# A nanobody against a bacterial Roadblock/LAMTOR2 domain, swap by swap

Our target was a bacterial Roadblock/LAMTOR2 domain-containing protein. The site brought both ends of its chain together with nearby strands and loops, forming a surface rich in acidic side chains with a few hydrophobic ones among them.

Here is the target sequence: MSFETILRSLVDEGKGILGAALMESDGIPIEQALAEPSDADDLLGGDLTVAGAEFGRILSEVAKASDAIGGGGVSEIVIGLARLSLVFARVEEEVVLVVALRPEGNLGQARYLMRRSLMAIRQEL

The binder began as this 114-residue nanobody: DVQLQESGGGLVQAGGSLRLSCAASGSVNSFIVMGWWRQAPGKEREFVARILLGTKVKLADSVKGRFTISIDSAENTLALQMNRLKPEDTAVYYCFAKDKEKYWGQGTQVTVSS

Structure prediction before any mutation:
């Protein structure tokens, strides 16, 4: 199963998902799937690459903070913005899954679909 | 259609070295993942090493410090340098590559005698 197929399924099944991307922890893109252009282009600047790269760096700092308090590895981060939410889930140490979600989207469903996708993605690595 | 062909396997004494190569019919730089898995008799195939997007290396804990994975763009091959070999490293070693699909080589036997 390709990464594209996994991400497409996630985007198509989720309510209000603008896009999903798989990337290295430093923001280098591996694959992405976007919702229809009329939805994604207005909010994501065309794709998730810039958002992933910018907020991906924050993931490293969150991991450092967690280590400092003995919290262990960071599995998930949810960032609520005025125009969208970004949900980051760690696939493995150097691979991250990110989902962009509309304000009216279903965060719980998105997180469930992301967890299911992590299993599939890990099998393909 | 991608084809992978391993070479470099053989019999070596413990403490010795071997270098495996994997030739690909397509460019080795075009794959999202390239790597090596191994399977000993009666065991499941286990992860050895991989390169993600030609840059990010991961090694199994059992081989860290002894094995090195690399891409040789000039020869269009994936390589696995295996040093300080142990009898426990005896297995069939499979080259692995992924773009949209997964591709496996036929395997090369590595036997480490004590």
């Amino acid at each position: 199963m390709s990464f594209e197929t996994i991400l497409r399924s996630l985007v198509d099944e989720g309510k209000g998902i603008l896009g999903a991307a798989l990337m290295e922890s430093d923001g280098i893109p591996i694959e992405q799937a976007l919702a229809e252009p009329s939805d994604a282009d207005d909010l994501l600047g065309g794709d998730l690459t810039v958002a992933g790269a910018e907020f991906g760096r924050i993931l490293s700092e969150v991991a450092k903070a967690s280590d400092a308090i003995g919290g262990g590895g960071v599995s998930e981060i949810v960032i609520g913005l005025a125009r969208l939410s970004l949900v980051f889930a760690r696939v493995e140490e150097e691979v991250v899954l990110v989902v962009a979600l509309r304000p009216e989207g279903n965060l719980g469903q998105a997180r469930y679909l992301m967890r299911r996708s992590l299993m599939a993605i890990r099998q393909e690595l | 259609d991608v084809q992978l062909q391993e070479s470099g396997g053989g019999l070596v004494q413990a403490g010795g070295s071997l270098r495996l190569s994997c030739a690909a019919s397509g460019s080795v730089n075009s794959f999202i993942v390239m790597g090596w898995w191994r399977q000993a008799p009666g065991k499941e195939r286990e992860f050895v090493a991989r390169i993600l997007l030609g840059t990010k290396v991961k090694l199994a804990d059992s081989v860290k410090g002894r094995f090195t994975i690399s891409i040789d763009s000039a020869e269009n091959t994936l390589a696995l340098q295996m040093n300080r070999l142990k009898p426990e490293d005896t297995a069939v070693y499979y080259c692995f590559a992924k773009d949209k699909e997964k591709y496996w080589g036929q395997g090369t036997q590595v036997t480490v005698s004590s």

All the structures and binding effects here were predicted by computer, and none was measured. Residues are numbered sequentially along each chain, without an antibody numbering scheme.

In the starting model, the binder's I32, in CDR1, lay against target F3 and I30. From CDR2, binder R50, K56 and K58 paired with acidic target residues, while L52 and L53 supplied packing. The CDR3 lysines K98, K100 and K102 met the ends of the target chain.

In each round, a script made one or more swaps in the best design so far, which we'll call the template.

## Round 1: K102L

K102L was evaluated for its effect on binding, and the predicted call was unfavorable. The binder's K102 had rested against target E124, formed a salt bridge with it and hydrogen-bonded to the backbone of target Q123. Leucine can make neither polar interaction, which may explain the loss, though the variant could not be placed reliably on the target.

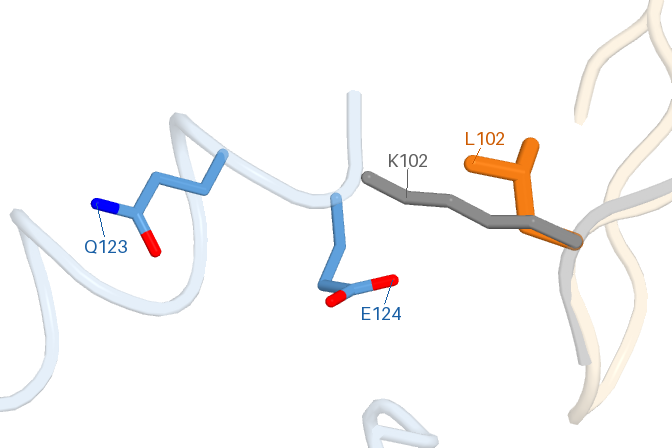
K102L laid onto the template's pose near target Q123 and E124, with the old side chain gray, the new one orange and target residues blue. Each close-up shows one of several predicted models, with close polar atoms joined by dashes; a bond that most other predictions lack is treated as absent in the text.

## Round 2: L52W + K56Q

For the L52W + K56Q variant, we expected weaker binding than the template's. In CDR2, L52 had touched target E24 and I30, while K56 had touched E24 and paired with target D26. Tryptophan added bulk and glutamine removed a charge. Either could have hurt, and no trustworthy pose emerged to tell us more.

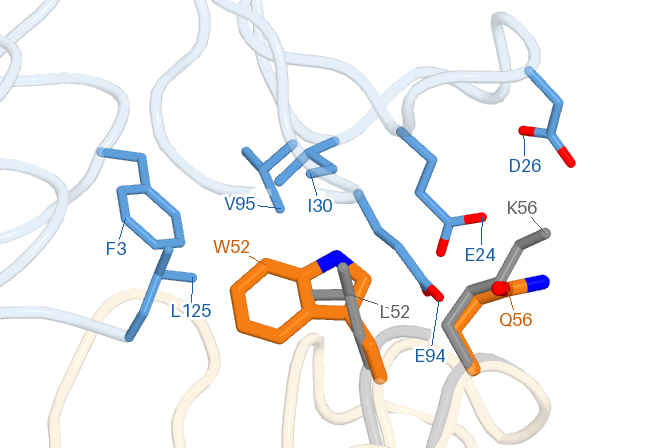
L52W + K56Q laid onto the template's pose, with target residues including E24, D26 and I30.

## Round 3: L53R + K102V

With L53R + K102V, the modelled binder appeared to hold the target less tightly. Binder L53 had leaned on target E24, so an arginine there offered a complementary charge. Valine, however, removed the amine through which binder K102 had engaged target Q123 and E124. The pose became uncertain, and we couldn't separate the two effects.

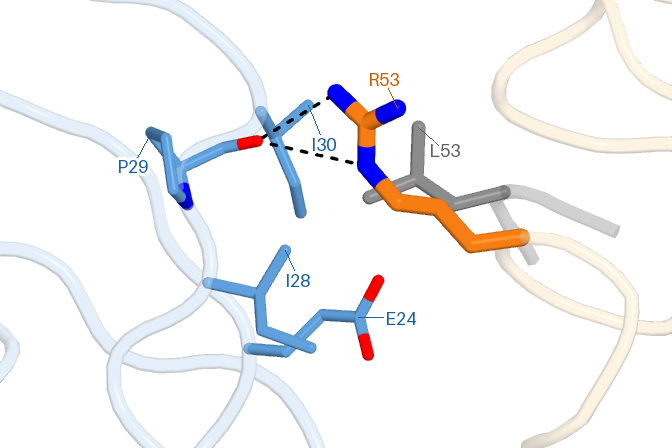
L53R beside target E24, I28, P29 and I30.

## Round 4: L52S + K100G

For predicted binding, L52S + K100G was harmful. Serine offered much less hydrophobic surface where binder L52 had met target E24 and I30, and glycine deleted the CDR3 side chain that had rested on target S2. Lost packing or a looser loop could have been responsible, but the new contacts were unresolved.

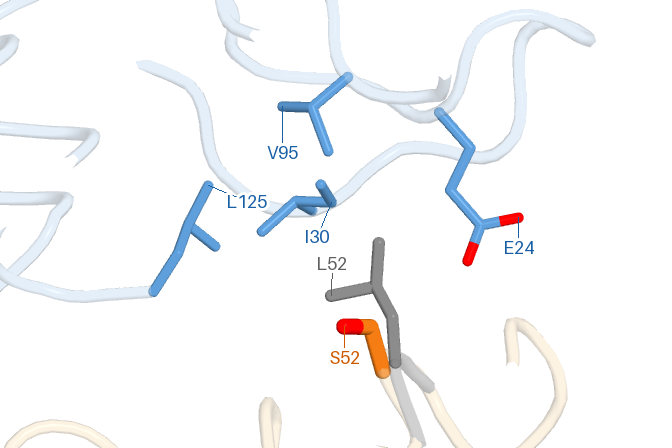
L52S laid onto the template's pose near target E24, I30, V95 and L125.

## Round 5: K56R + K98R

Computationally, the binder carrying K56R + K98R bound unfavorably compared with the template. Binder K56 had paired with target D26. Binder K98 had packed against target F3 and E124, formed a salt bridge with E124 and hydrogen-bonded to the backbone of target M1. Both swaps kept the positive charge, yet no dependable pose remained, suggesting that shape mattered at one or both positions.

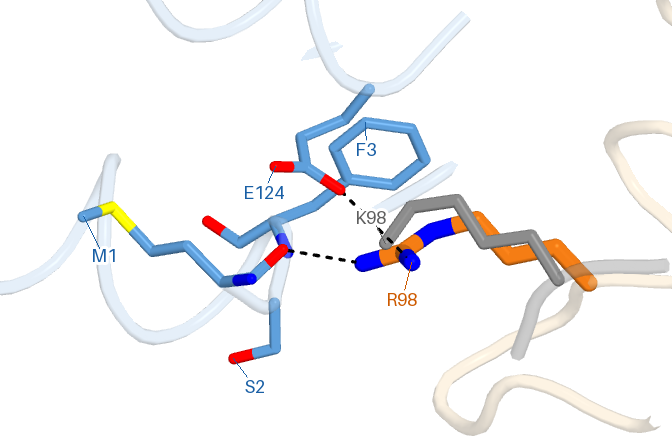
K98R among target M1, S2, F3 and E124.

## Round 6: R50H + L52F

There was reason to expect that R50H + L52F made binding weaker. Histidine, shorter and mostly neutral, was probably a poor substitute in the salt bridge from binder R50 to target E92. Phenylalanine put a rigid ring where binder L52 had fitted against target E24 and I30. The binder's placement was uncertain, and either swap could have been the cause.

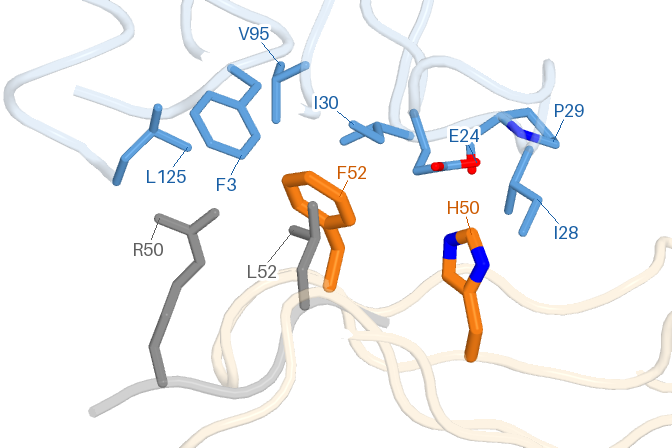
R50H + L52F with target residues including E24, I30, V95 and L125.

## Round 7: R50Y + K98F

When R50Y + K98F was evaluated for binding, the computed call was unfavorable. Neutral aromatic rings replaced the side chains that had formed salt bridges from CDR2 to target E92 and from CDR3 to target E124. Giving up those charges against an acidic surface was a plausible cause, although there was no reliable pose to inspect.

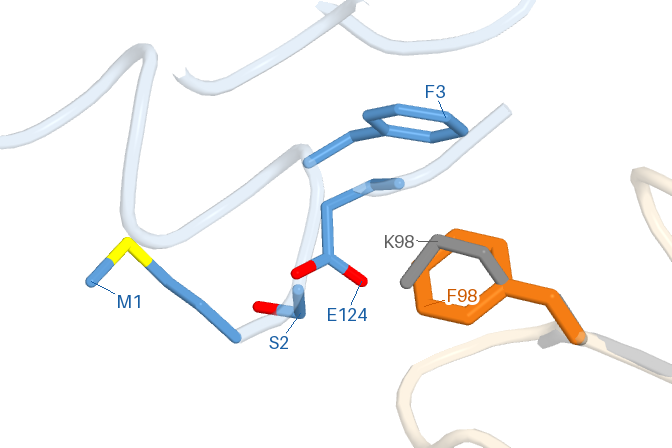
K98F laid onto the template's pose near target M1, S2, F3 and E124.

## Round 8: F96Y + E101P

For the F96Y + E101P variant, we expected far stronger binding than the template's. Neither of these CDR3 positions had made a steady target contact before. Now Y96 lay against L125, the target's last residue, and hydrogen-bonded to its backbone, presumably through the added hydroxyl. Over in CDR2, binder L53 shifted its packing from target E24 to I30.

Binder P101 still had no lasting contact, but proline may have stiffened the loop, and it removed a negative charge from a binder facing an acidic site. Because the swaps came together, we couldn't credit either alone. Both went into the new template.

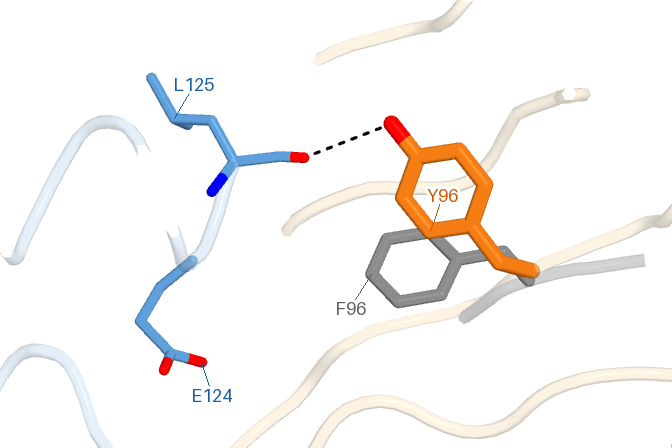
F96Y beside target E124 and L125.

## Round 9: I32L

With I32L, the binder appeared in the prediction to bind far less tightly. In this template, I32 of CDR1 had packed against target F3. Leucine has the same size and similar hydrophobicity but branches one carbon farther out, and that was enough to leave the pose uncertain. The fit probably depended on isoleucine's particular shape.

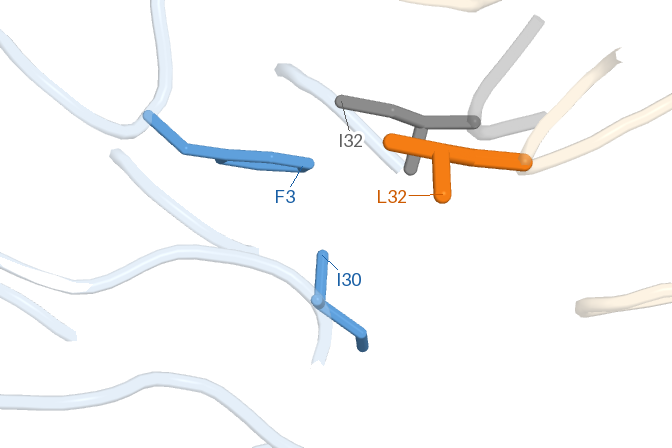
I32L beside target F3 and I30.

## Round 10: L52F

For computed binding, L52F was very harmful. Binder L52 had sat against target E24 and I30, whereas the phenylalanine variant found no convincing placement. This time the swap came alone, so we could assign the loss to it. Tryptophan and serine had also appeared here in losing pairs, consistent with a need for a medium-sized aliphatic side chain.

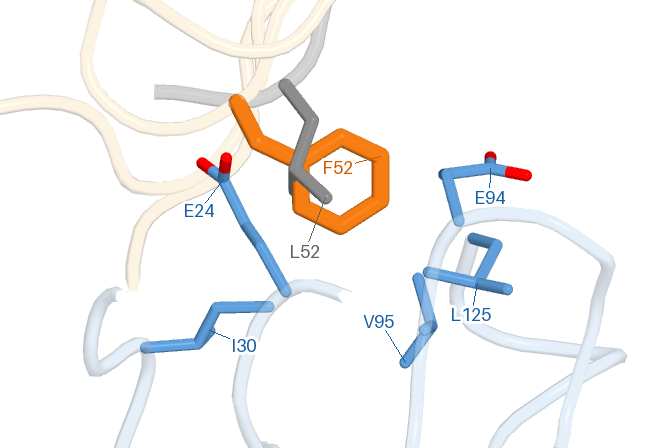
L52F with target E24, I30, E94, V95 and L125.

## Round 11: R50G + L53F

Computationally, the binder carrying R50G + L53F bound much less favorably than the template. Glycine removed the side chain that had paired with target E92, and phenylalanine enlarged the one that had touched target I30. The new contacts could not be established. Every replacement of binder R50 had lost, but always alongside another swap, so its importance remained an inference.

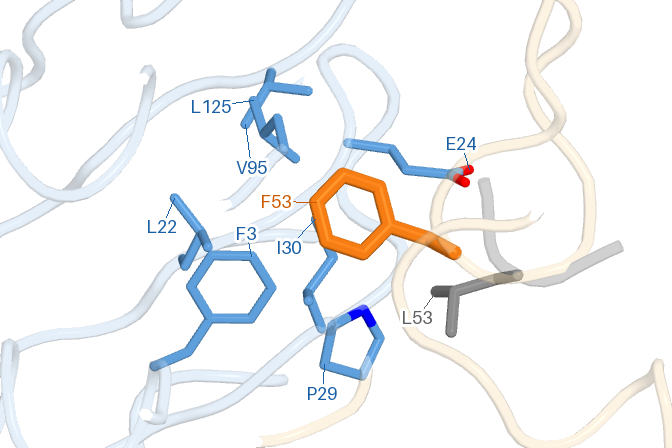
L53F laid onto the template's pose, with target residues including E24, P29 and I30.

## Round 12: Y96K

There was reason to expect that Y96K made binding much weaker. Lysine replaced the ring and hydroxyl at the CDR3 position that had packed against target L125 and bonded to its backbone, and the pose was no longer well defined. Binder P101 was still present, so the proline could not sustain the gain with lysine at 96. Nor did extra positive charge automatically suit this acidic target.

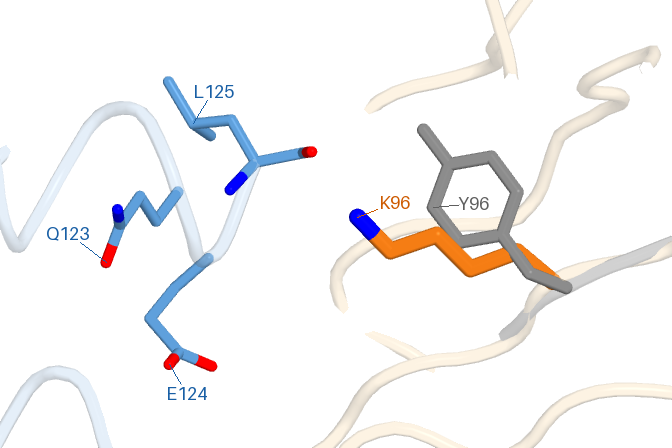
Y96K near target Q123, E124 and L125.

## Round 13: K98L

K98L was assessed for its effect on binding, and the predicted call was strongly unfavorable. Leucine might have imitated the lysine's packing against target F3, but it could supply neither the salt bridge to target E124 nor the hydrogen bond to the backbone of target M1. No reliable pose was found. Taken with the losing pairs containing arginine and phenylalanine, this suggested that binder position 98 needed both lysine's slender chain and its charged tip.

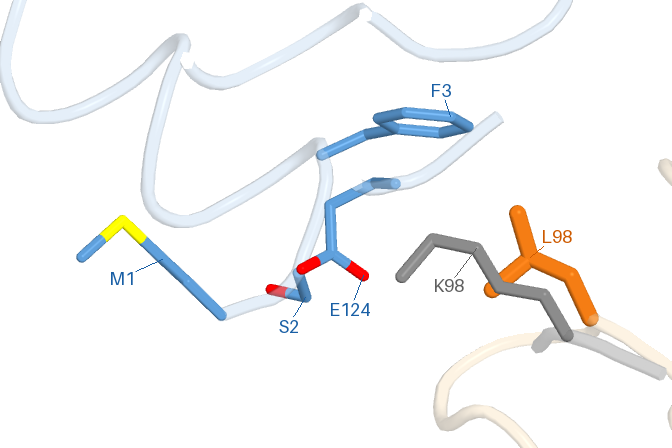
K98L among target M1, S2, F3 and E124.

## Round 14: Y96P

For the Y96P variant, we expected far weaker binding than the template's. Proline lacked the reach and the hydroxyl that binder Y96 had offered target L125, and it may also have distorted the backbone at the base of CDR3. As with lysine, the binder could not be positioned with confidence.

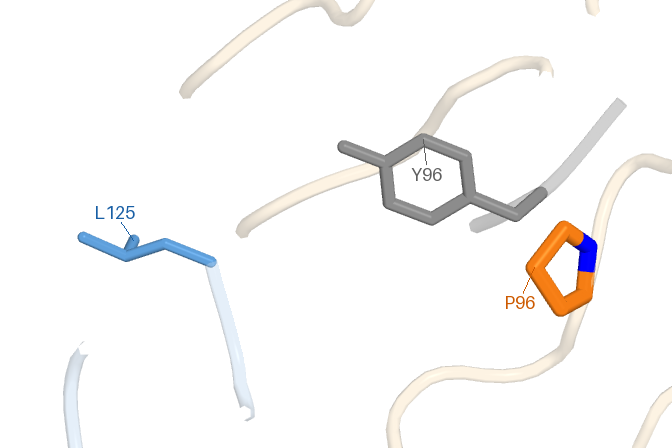
Y96P beside target L125.

## Round 15: L53I

With L53I, the modelled binder appeared to grip the target more tightly. Binder L53 had packed against target I30, whereas I53 only grazed target E24 and P29. The gains came among its CDR2 neighbors. Binder R50 added a salt bridge to target E94, binder L52 traded target I30 for E94, and the backbone of binder G54 hydrogen-bonded to target E24.

Isoleucine branches close to the backbone, so it may have settled the loop in a position that suited those neighbors. I53 was carried into the template.

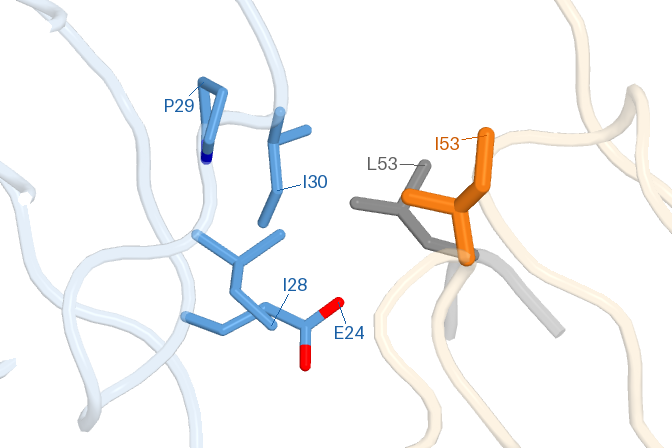
L53I with target E24, I28, P29 and I30.

## Round 16: G54K

For predicted binding, G54K was detrimental. The backbone of binder G54 had hydrogen-bonded to target E24, but K54 made no consistent contact, and the backbone bond from binder K56 to E24 disappeared too. Glycine allows backbone angles that other residues resist, so lysine may have reshaped this CDR2 turn without finding a partner for its charge.

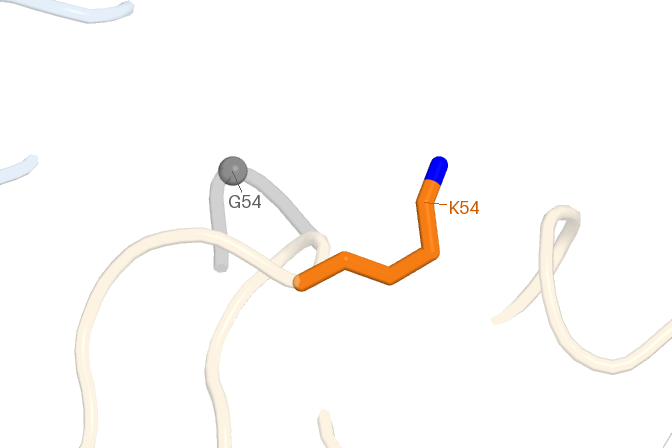
G54K, with the earlier binder laid onto the new pose and no target residue close enough to draw.

## Round 17: V57Q

Computationally, the binder carrying V57Q bound favorably compared with the template. This CDR2 residue only brushed target E94, both as valine and as glutamine, so the contacts didn't explain the gain. A polar side chain may simply have suited the edge of the interface. Q57 joined the template.

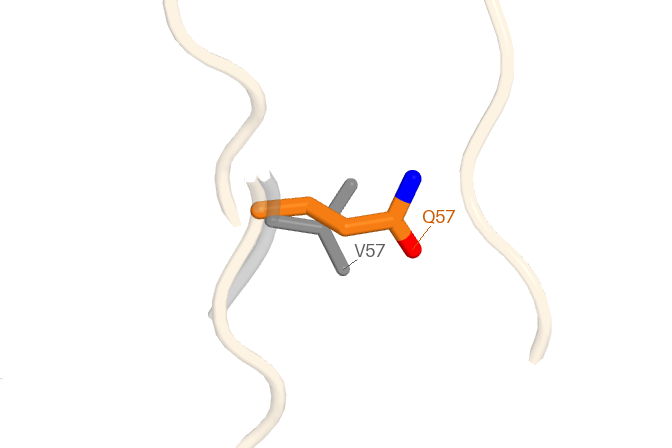
V57Q, with no target residue near enough to be shown.

## Round 18: K56R

There was reason to expect that K56R made binding much weaker. In this template, binder K56 had packed against target E24, D26 and E94 and used its backbone to hydrogen-bond to E24. Arginine formed salt bridges with E24 and D26, but gave up the backbone bond and the packing against D26.

Elsewhere, binder L52 lost its contact with target E94, and the binder's framework K64 lost a salt bridge to target E93. The larger side chain may have gained its own partners at the expense of the surrounding fit. The template kept its lysine.

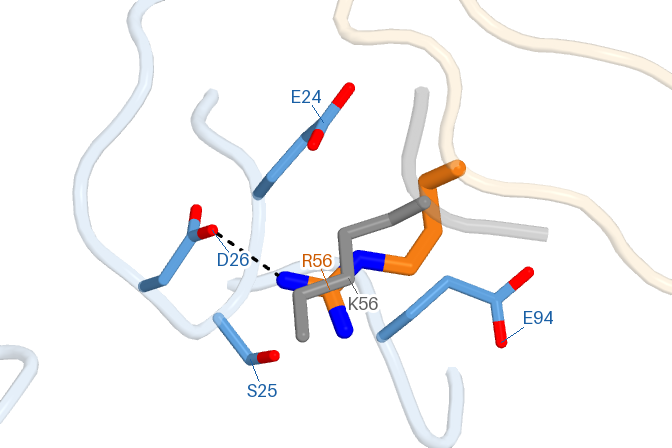
K56R with target E24, S25, D26 and E94.

## The final design: L53I + V57Q + F96Y + E101P

The best design overall came from round 17: DVQLQESGGGLVQAGGSLRLSCAASGSVNSFIVMGWWRQAPGKEREFVARILIGTKQKLADSVKGRFTISIDSAENTLALQMNRLKPEDTAVYYCYAKDKPKYWGQGTQVTVSS

It was predicted to bind far better than the starting nanobody, although confidence in its modelled interface was only moderate.

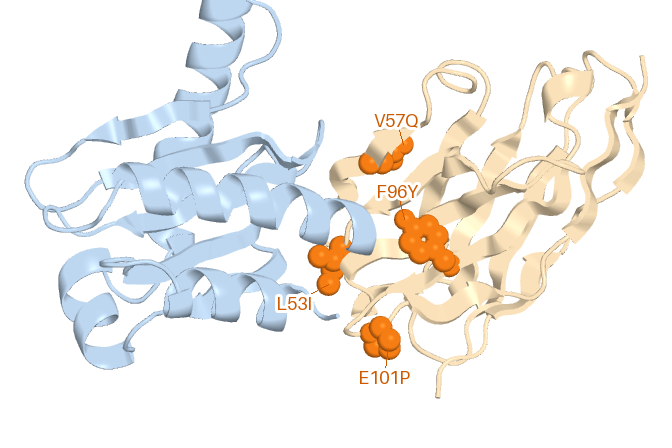
The whole final complex, with the target pale blue, the binder pale orange and the side chains changed by L53I + V57Q + F96Y + E101P as orange spheres.

## What this target wants from a binder

At the target's chain ends, the predictions favored CDR3 side chains that could both pack and hydrogen-bond to backbone. Binder Y96 did this at target L125, binder K98 at target M1, F3 and E124, and binder K102 at target Q123 and E124. Single swaps at each of these positions weakened predicted binding. Binder K100 added packing against target S2, and at binder position 32, facing target F3, isoleucine was strongly preferred over leucine.

Along the acidic patch, the favored design paired binder R50 with target E92 and E94, binder K58 with target E92, and binder K64 with target E93, though none of those positive charges was tested alone. Around target E24, the predictions favored a closely fitted CDR2, with leucine at 52, isoleucine at 53, glycine at 54 and lysine at 56. Binder Q57 helped with little direct contact, while P101 was supported only in combination with Y96.

The changes to avoid, according to these predictions, were an aromatic ring at binder position 52, leucine in place of the lysines at 98 or 102, and loss of the tyrosine at 96. They also argued against designing by charge alone: lysine at 54 or 96 and arginine at 56 all looked suited to an acidic target, and all lowered predicted binding.